# Designing a minibinder for a Legionella response regulator receiver

The target is a response regulator receiver from Legionella.

Target sequence: MAKLLSFLVIDSSLSARVIMRWHFTALDYHLDMAWNLESAQDRVSMKHYDFILMDIDLKEVYLIDEFKKSSPLNKESQVIYLASSQAKTVIKPGEKKVLVLPKPLTKNDTLKMIDYLKTVNESRK

Starting binder: MMSDEEIKEAFIKAMGDILKKVYGKEMGEKLQKKLEELIDKYNISAKKLRELLGLPGQLKEDGEDAKKEFGEENEEEKVEKELEKIFEMLKKEP

Modelled complex:
Amino acid sequence: MAKLLSFLVIDSSLSARVIMRWHFTALDYHLDMAWNLESAQDRVSMKHYDFILMDIDLKEVYLIDEFKKSSPLNKESQVIYLASSQAKTVIKPGEKKVLVLPKPLTKNDTLKMIDYLKTVNESRK
Amino acid sequence: MMSDEEIKEAFIKAMGDILKKVYGKEMGEKLQKKLEELIDKYNISAKKLRELLGLPGQLKEDGEDAKKEFGEENEEEKVEKELEKIFEMLKKEP
Repeated sequence: MAKLLSFLVIDSSLSARVIMRWHFTALDYHLDMAWNLESAQDRVSMKHYDFILMDIDLKEVYLIDEFKKSSPLNKESQVIYLASSQAKTVIKPGEKKVLVLPKPLTKNDTLKMIDYLKTVNESRK
Repeated sequence: MMSDEEIKEAFIKAMGDILKKVYGKEMGEKLQKKLEELIDKYNISAKKLRELLGLPGQLKEDGEDAKKEFGEENEEEKVEKELEKIFEMLKKEP
């Protein structure tokens, strides 16, 4: 059995976070949650995450790269942005492929995302 | 072996205990009552309620973060709106 991916979501919306956790739990995955970067600091200081799901509408979104780099356990974590259905814009086209997913994700969308991310994680070192 | 009603009661009790710890007894009890009303209003299945309770230890940890998140202002109305959104979304999915 492949090693389970670990996930952190940073989103100011309680309802969004709870629904995402519901989907992850139904798929036998654990989802840690934070509502801003300050609260996320407690999480990333104690645990490594393969993926960080970041609400693109959070005012602090522009700080996510520096936030990651400052965390010894999470320097290599990959960021996935979550956007409303109207905000499907890639913000930083020049550096690296940026994954942006629409909110809210259904259970099926969450499964498809996780399956895709397993392939990404295995193909990258 | 829990019946559907026993699962509902367990969910309401577990969430109510967290809500009272986070928001105090009076507000926590109001929010617990609201949870029960929303479960009935949206006819949420016992299966979904069990899935929401899948990680009890995580719920305790989230209670400390919820205190920080909602802080000092207008929390009852804001929390009730978020609860309504949660149950509406639970209803939409199978």

Every structure and binding outcome here is a computed prediction, with no measurement behind it.

## Trial 1

What happens when the starting binder, our first reference, receives L59→M + E69→D?

Prediction: It is predicted to bind far worse. Binder E69 forms a salt bridge with target R17 and rests against target W35, while L59 only grazes target R21. Aspartate keeps the charge but may lack the reach. The variant cannot be placed reliably, so neither replacement can be singled out.

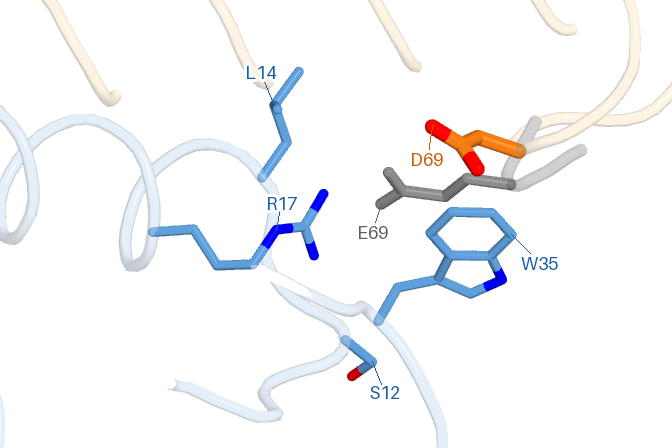
E69→D overlaid on the reference pose, with the old side chain gray, the new one orange and target L14, R17 and W35 blue. In every panel, a dashed line is a polar contact in that particular model; the description keeps to bonds found in a majority of the models.

## Trial 2

How does the binder respond to two isoleucines, A10→I + E51→I?

Prediction: Much worse binding is expected, with no dependable pose. Binder A10 has no lasting target contact, but E51 hydrogen-bonds to target W22 and lies against target W22 and A26. Isoleucine cannot make that bond, which may contribute.

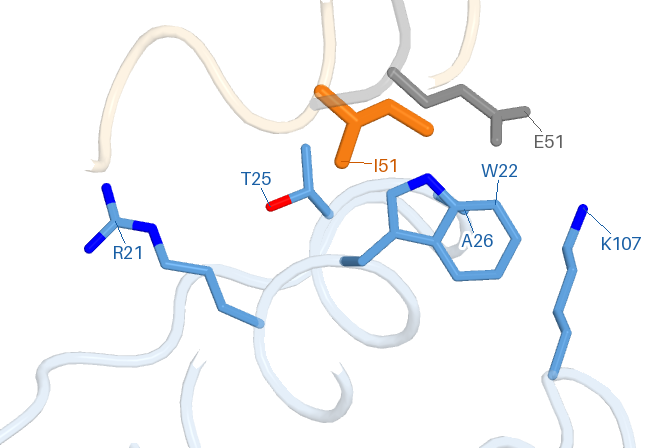
E51→I beside target W22, T25 and A26.

## Trial 3

What follows from exchanging two glutamates, E82→K + E93→A?

Prediction: The variant is predicted to bind far worse. Binder E82 hydrogen-bonds to the side chain and backbone of target S15, and E93 to target H23 and the backbone of target K107. The new arrangement is uncertain, but neither new side chain can accept hydrogen bonds as a carboxylate does.

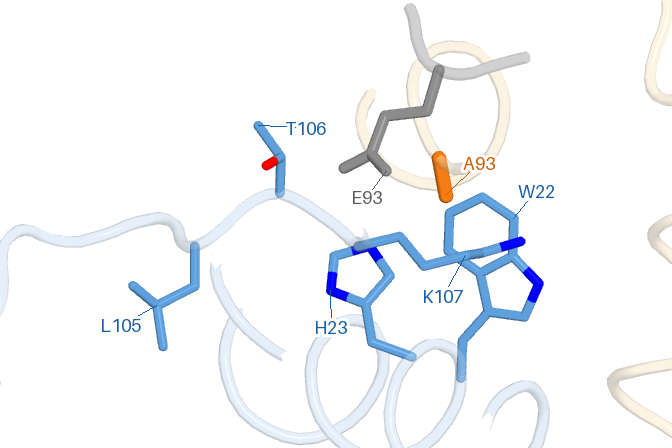
E93→A overlaid on the reference pose near target W22, H23 and K107.

## Trial 4

What do G54→V + A66→G do within the binder's helices?

Prediction: This pair is predicted to bind worse. Binder G54 just brushes target T25, A66 has no steady partner, and the variant has no clear pose, so contacts explain little. Valine might crowd the target, or glycine might loosen helix 4.

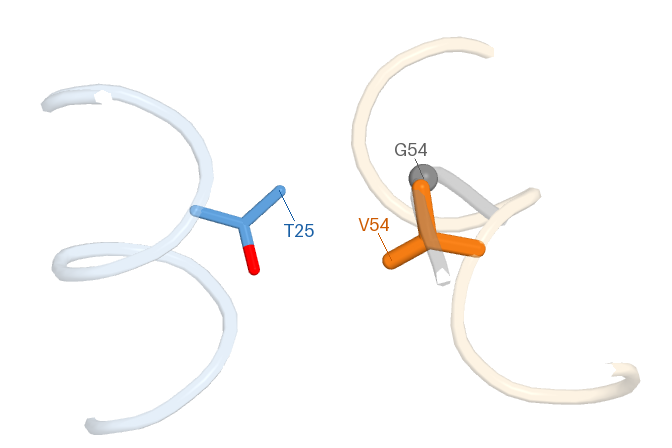
G54→V overlaid on the reference pose near target T25.

## Trial 5

Where does E51→L + I86→H take the design?

Prediction: Modelled binding gets worse, and the placement is unresolved. Leucine cannot keep binder E51's hydrogen bond to target W22. Binder I86 sits against target S15 and V18, where a polar ring may fit less well than an aliphatic chain.

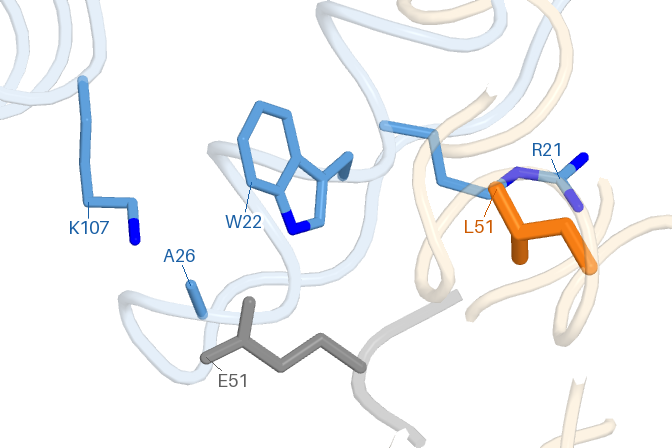
E51→L overlaid on the reference pose near target W22 and A26.

## Trial 6

What about two loop replacements, D62→N + P94→K?

Prediction: The binder is expected to bind far worse. Its D62 pairs with target R21, whereas P94 makes no stable contact. Asparagine has a similar shape without the charge, so losing that salt bridge is a plausible cause, though no reliable structure confirms it.

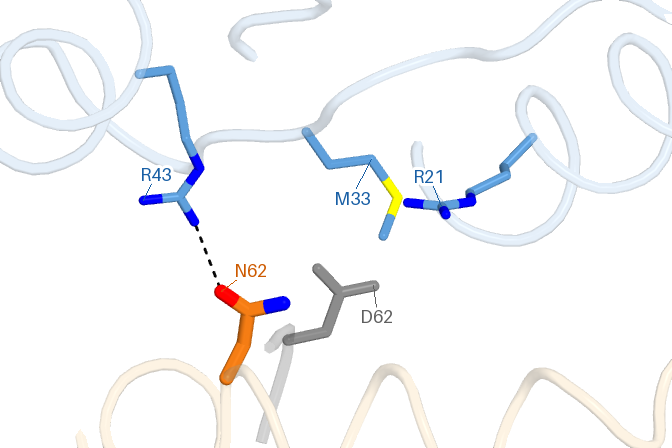
D62→N beside target R21, M33 and R43.

## Trial 7

How does L52→M + E93→A fare?

Prediction: Far worse binding is predicted, without a settled pose. Binder L52 and E93 both touch target W22. Methionine is more flexible than leucine and alanine much shorter than glutamate, so together they may weaken this reference's hold around the ring.

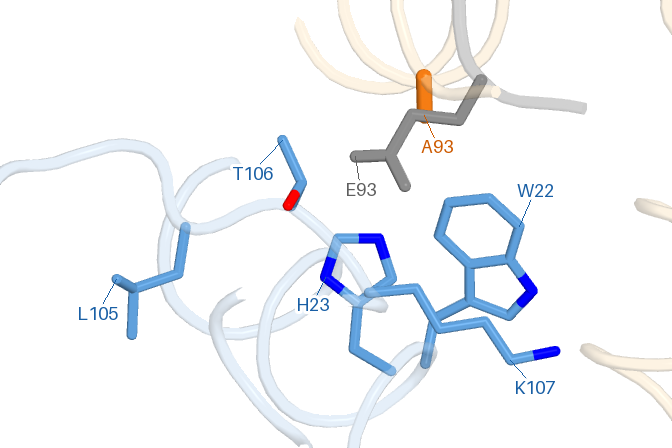
E93→A beside target W22, H23, T106 and K107.

## Trial 8

What should we expect of E61→D + E93→L?

Prediction: It too is computed to bind far worse. Shortening binder E61 may strain its salt bridge to target R43, and leucine cannot reproduce E93's hydrogen bonds. With no trustworthy pose, either replacement could be responsible.

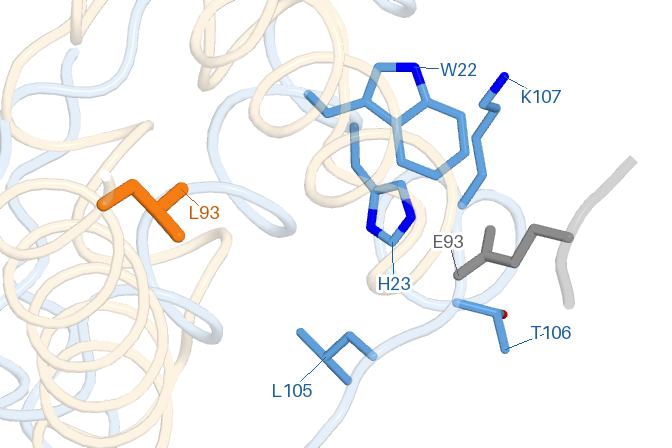
E93→L overlaid on the reference pose near target W22, H23 and K107.

## Trial 9

How does helix 3 take to E51→F + L55→D?

Prediction: Predicted binding is much worse, and no clear complex emerges. Phenylalanine puts bulk where binder E51 hydrogen-bonds to target W22. Binder L55 leans on target H30, and a charge there may be costly to shield from water.

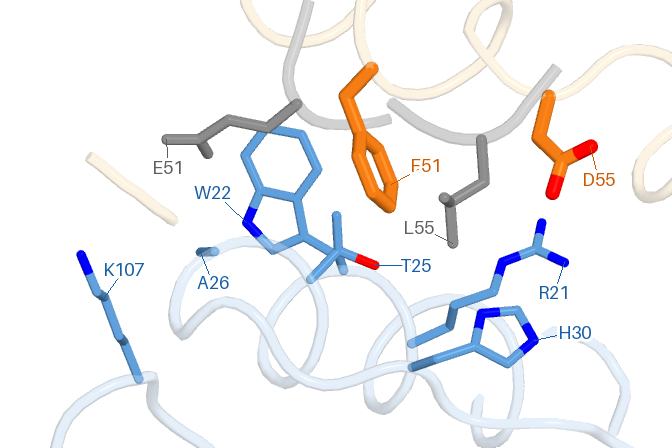
E51→F + L55→D beside target R21, W22 and H30.

## Trial 10

What comes of trading two lysines, K68→Y + K85→S?

Prediction: The design is predicted to bind far worse. Binder K68 lies against target W35 and pairs with target D42, while K85 touches target S15. The replacements remove positive charge and shorten position 85, but the uncertain pose leaves the cause open.

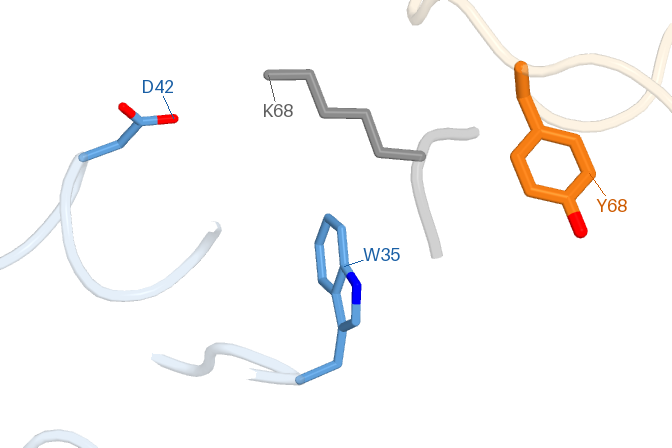
K68→Y overlaid on the reference pose near target W35 and D42.

## Trial 11

Which way does D62→Y + D65→E move binding?

Prediction: The variant is predicted to bind worse. Binder Y62 gives up the salt bridge to target R21 and settles against target L14 and V18. Binder E65 keeps the bridge to target R43 but leaves target W35. Elsewhere, binder E61 picks up target R21 and binder L55 loses target H30. The new contacts apparently fail to repay the losses.

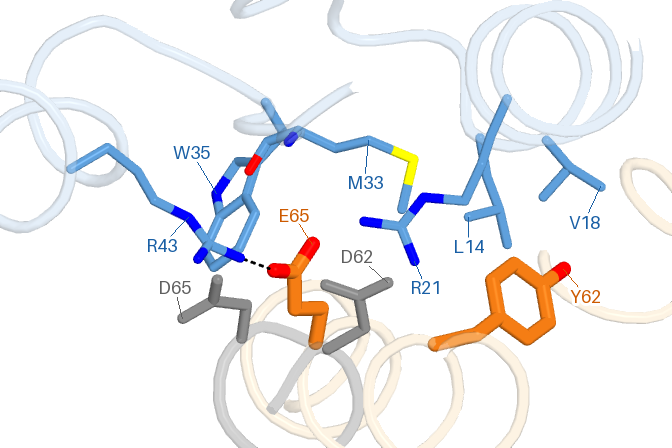
D62→Y + D65→E among target L14, V18, R21, W35 and R43.

## Trial 12

What is the effect of P56→M + Q58→E?

Prediction: This design is predicted to bind better and becomes the reference. Binder Q58 touches target R21 and hydrogen-bonds to target H30; E58 instead forms salt bridges with target R21 and R43. Binder M56 grazes target V18, where proline has no steady contact.

The pose also shifts. Binder L55 moves from target H30 to W22, and binder E82 gains a hydrogen bond to target S13. Binder K47 escapes the like charge of target K107, while binder E61 loses target R43. Charge pairing, removing a helical proline or the shift itself could each help.

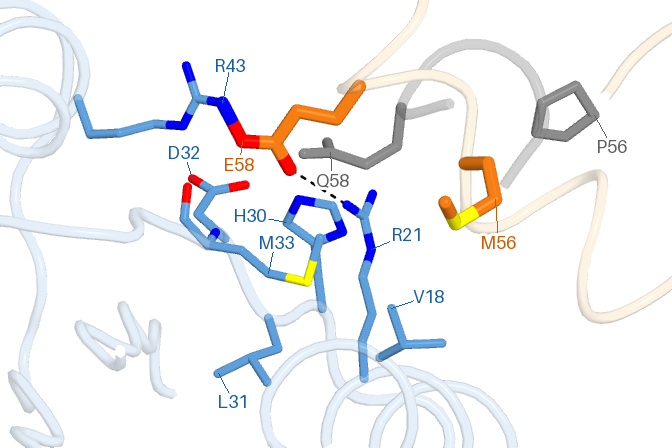
P56→M + Q58→E among target V18, R21, H30 and R43.

## Trial 13

With M56 and E58 carried forward, what do E51→V + I86→W do?

Prediction: Binding is expected to be far worse, with no credible placement. Valine cannot keep binder E51's hydrogen bond to target W22, and tryptophan may be too large for the space binder I86 fills beside target S15 and V18.

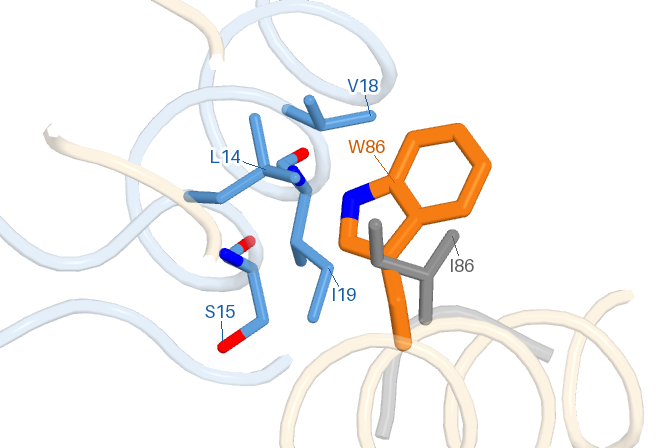
I86→W overlaid on the reference pose near target L14, S15 and V18.

## Trial 14

How do a charge reversal and a new ring, E58→R + M89→F, play out?

Prediction: Better binding is predicted, and both replacements enter the reference. Binder M89 touches target I19 and L105, whereas F89 nestles against target I19, W22 and H23. Binder R58 loses the salt bridges and has no steady partner, so those bridges appear dispensable.

Binder K68 regains its bridge to target D42, and binder I86 reaches target L14. Binder E51 trades its hydrogen bond to target W22 for packing, while binder E93 stops packing against target W22 and T106. An aromatic ring plausibly suits the ring-rich patch, but its contribution is not isolated.

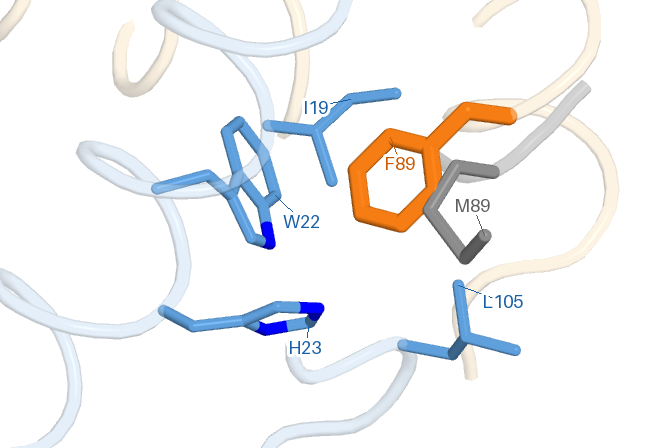
M89→F among target I19, W22, H23 and L105.

## Trial 15

What happens when K68→Y + E93→A are tried on this reference?

Prediction: The variant is predicted to bind about equally well, and the reference stays. Binder Y68 swaps the salt bridge to target D42 for a hydrogen bond and lies along target S39, D42 and R43. Binder A93 loses E93's hydrogen bond to target W22, while the backbone of binder K67 gains one to target W35.

Both replacements appeared earlier in much poorer variants. Gains may offset losses here, or their effects may depend on the surrounding sequence and pose.

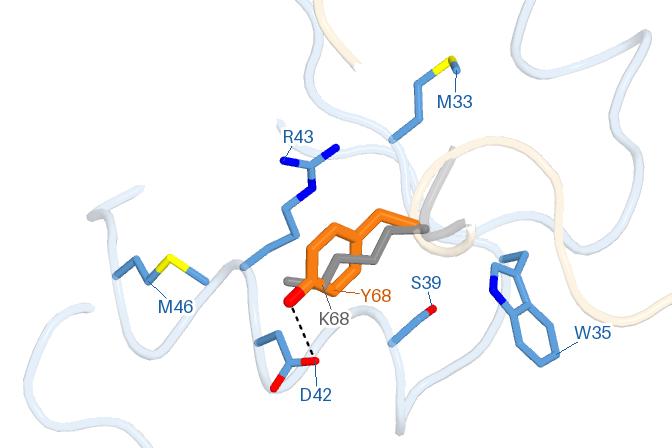
K68→Y beside target W35, S39, D42 and R43.

## Trial 16

What do the neighbouring replacements K85→E + I86→L bring?

Prediction: The pair is computed to bind worse. Binder E85 hydrogen-bonds to target S15, which lysine simply touches. Binder L86 keeps target V18 but loses target L14 and S15, suggesting that isoleucine's branching matters. Binder E82 also gains contact with target S13, and binder E93 loses its bond to target W22, so the cause may be shared.

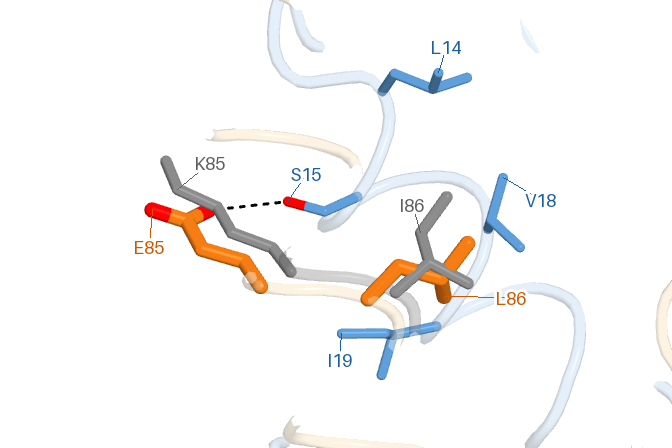
K85→E + I86→L beside target L14, S15 and V18.

## Trial 17

What if two phenylalanines change, F70→Y + F89→L?

Prediction: Modelled binding is far worse, and the binder adopts a different pose. Its Y70 only skims target L14, against which F70 rests. Binder L89 meets target L105 in place of target I19, W22 and H23. Either the added hydroxyl or the lost ring could unsettle the fit.

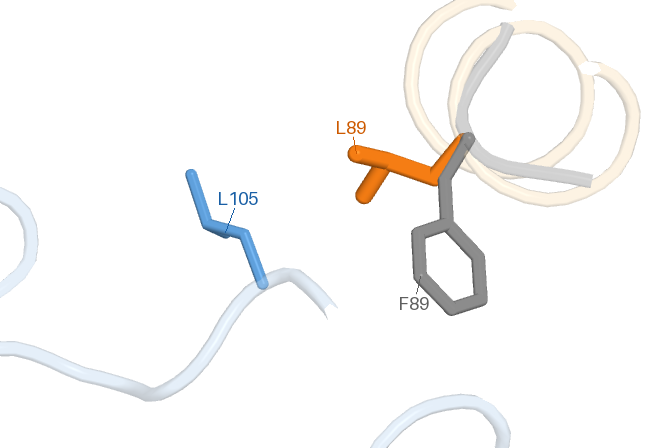
F89→L near target L105, with the reference binder overlaid on the variant's pose.

## Trial 18

How does the design respond to L52→F + I86→K?

Prediction: It is predicted to bind far worse, and its placement is unclear. Binder L52 lightly touches target V18 and W22, where phenylalanine may lack room. Lysine brings a charge to binder I86's largely nonpolar site against target L14, S15 and V18.

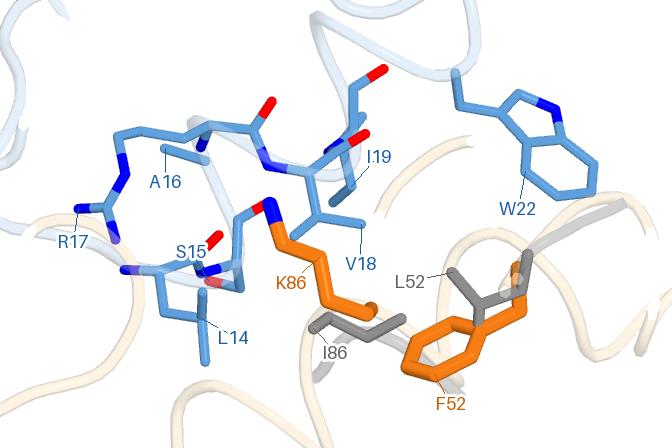
L52→F + I86→K overlaid on the reference pose near target L14, S15, V18 and W22.

## What this target wants

The best design comes from trial 14. It differs from the start by P56→M + Q58→R + M89→F and is predicted to bind far better, with a confidently modelled interface.

Final binder: MMSDEEIKEAFIKAMGDILKKVYGKEMGEKLQKKLEELIDKYNISAKKLRELLGLMGRLKEDGEDAKKEFGEENEEEKVEKELEKIFEFLKKEP

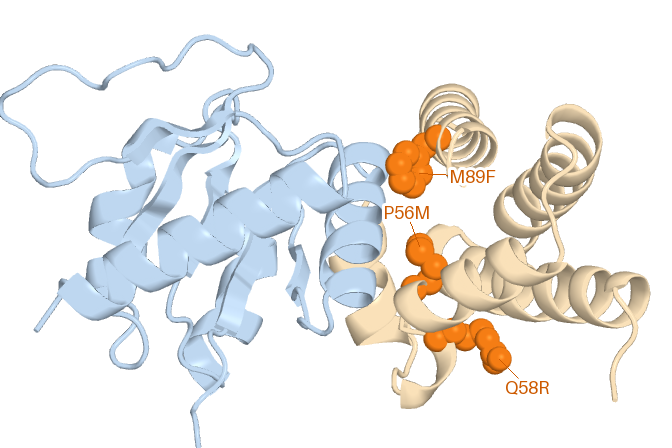
The final complex, with the target pale blue, the binder pale orange and the side chains that differ from the start as orange spheres.

The predictions favor nonpolar cover along the target helix bearing L14, V18, I19 and W22. On the binder, that means phenylalanine at 70, isoleucine at 86, methionine at 56 and an aromatic ring at 89. Binder K48, E51, L55 and L90 complete the packing around target W22.

They also favor well-placed polar partners. Binder E82 hydrogen-bonds with target S13, S15 and the nearby backbone, and binder E69 pairs with target R21 and R43. Binder K68 pairs with target D42, although tyrosine there is tolerated together with alanine at 93 in the final setting. Position 58 needs no steady contact.

The predictions disfavor charged, bulky or differently branched residues at binder 86, nonpolar replacements at 51, aspartate at 55 or 69, lysine at 82, and tyrosine at 70 combined with leucine at 89. Every replacement is tried alongside another, so these preferences remain inferences about individual positions.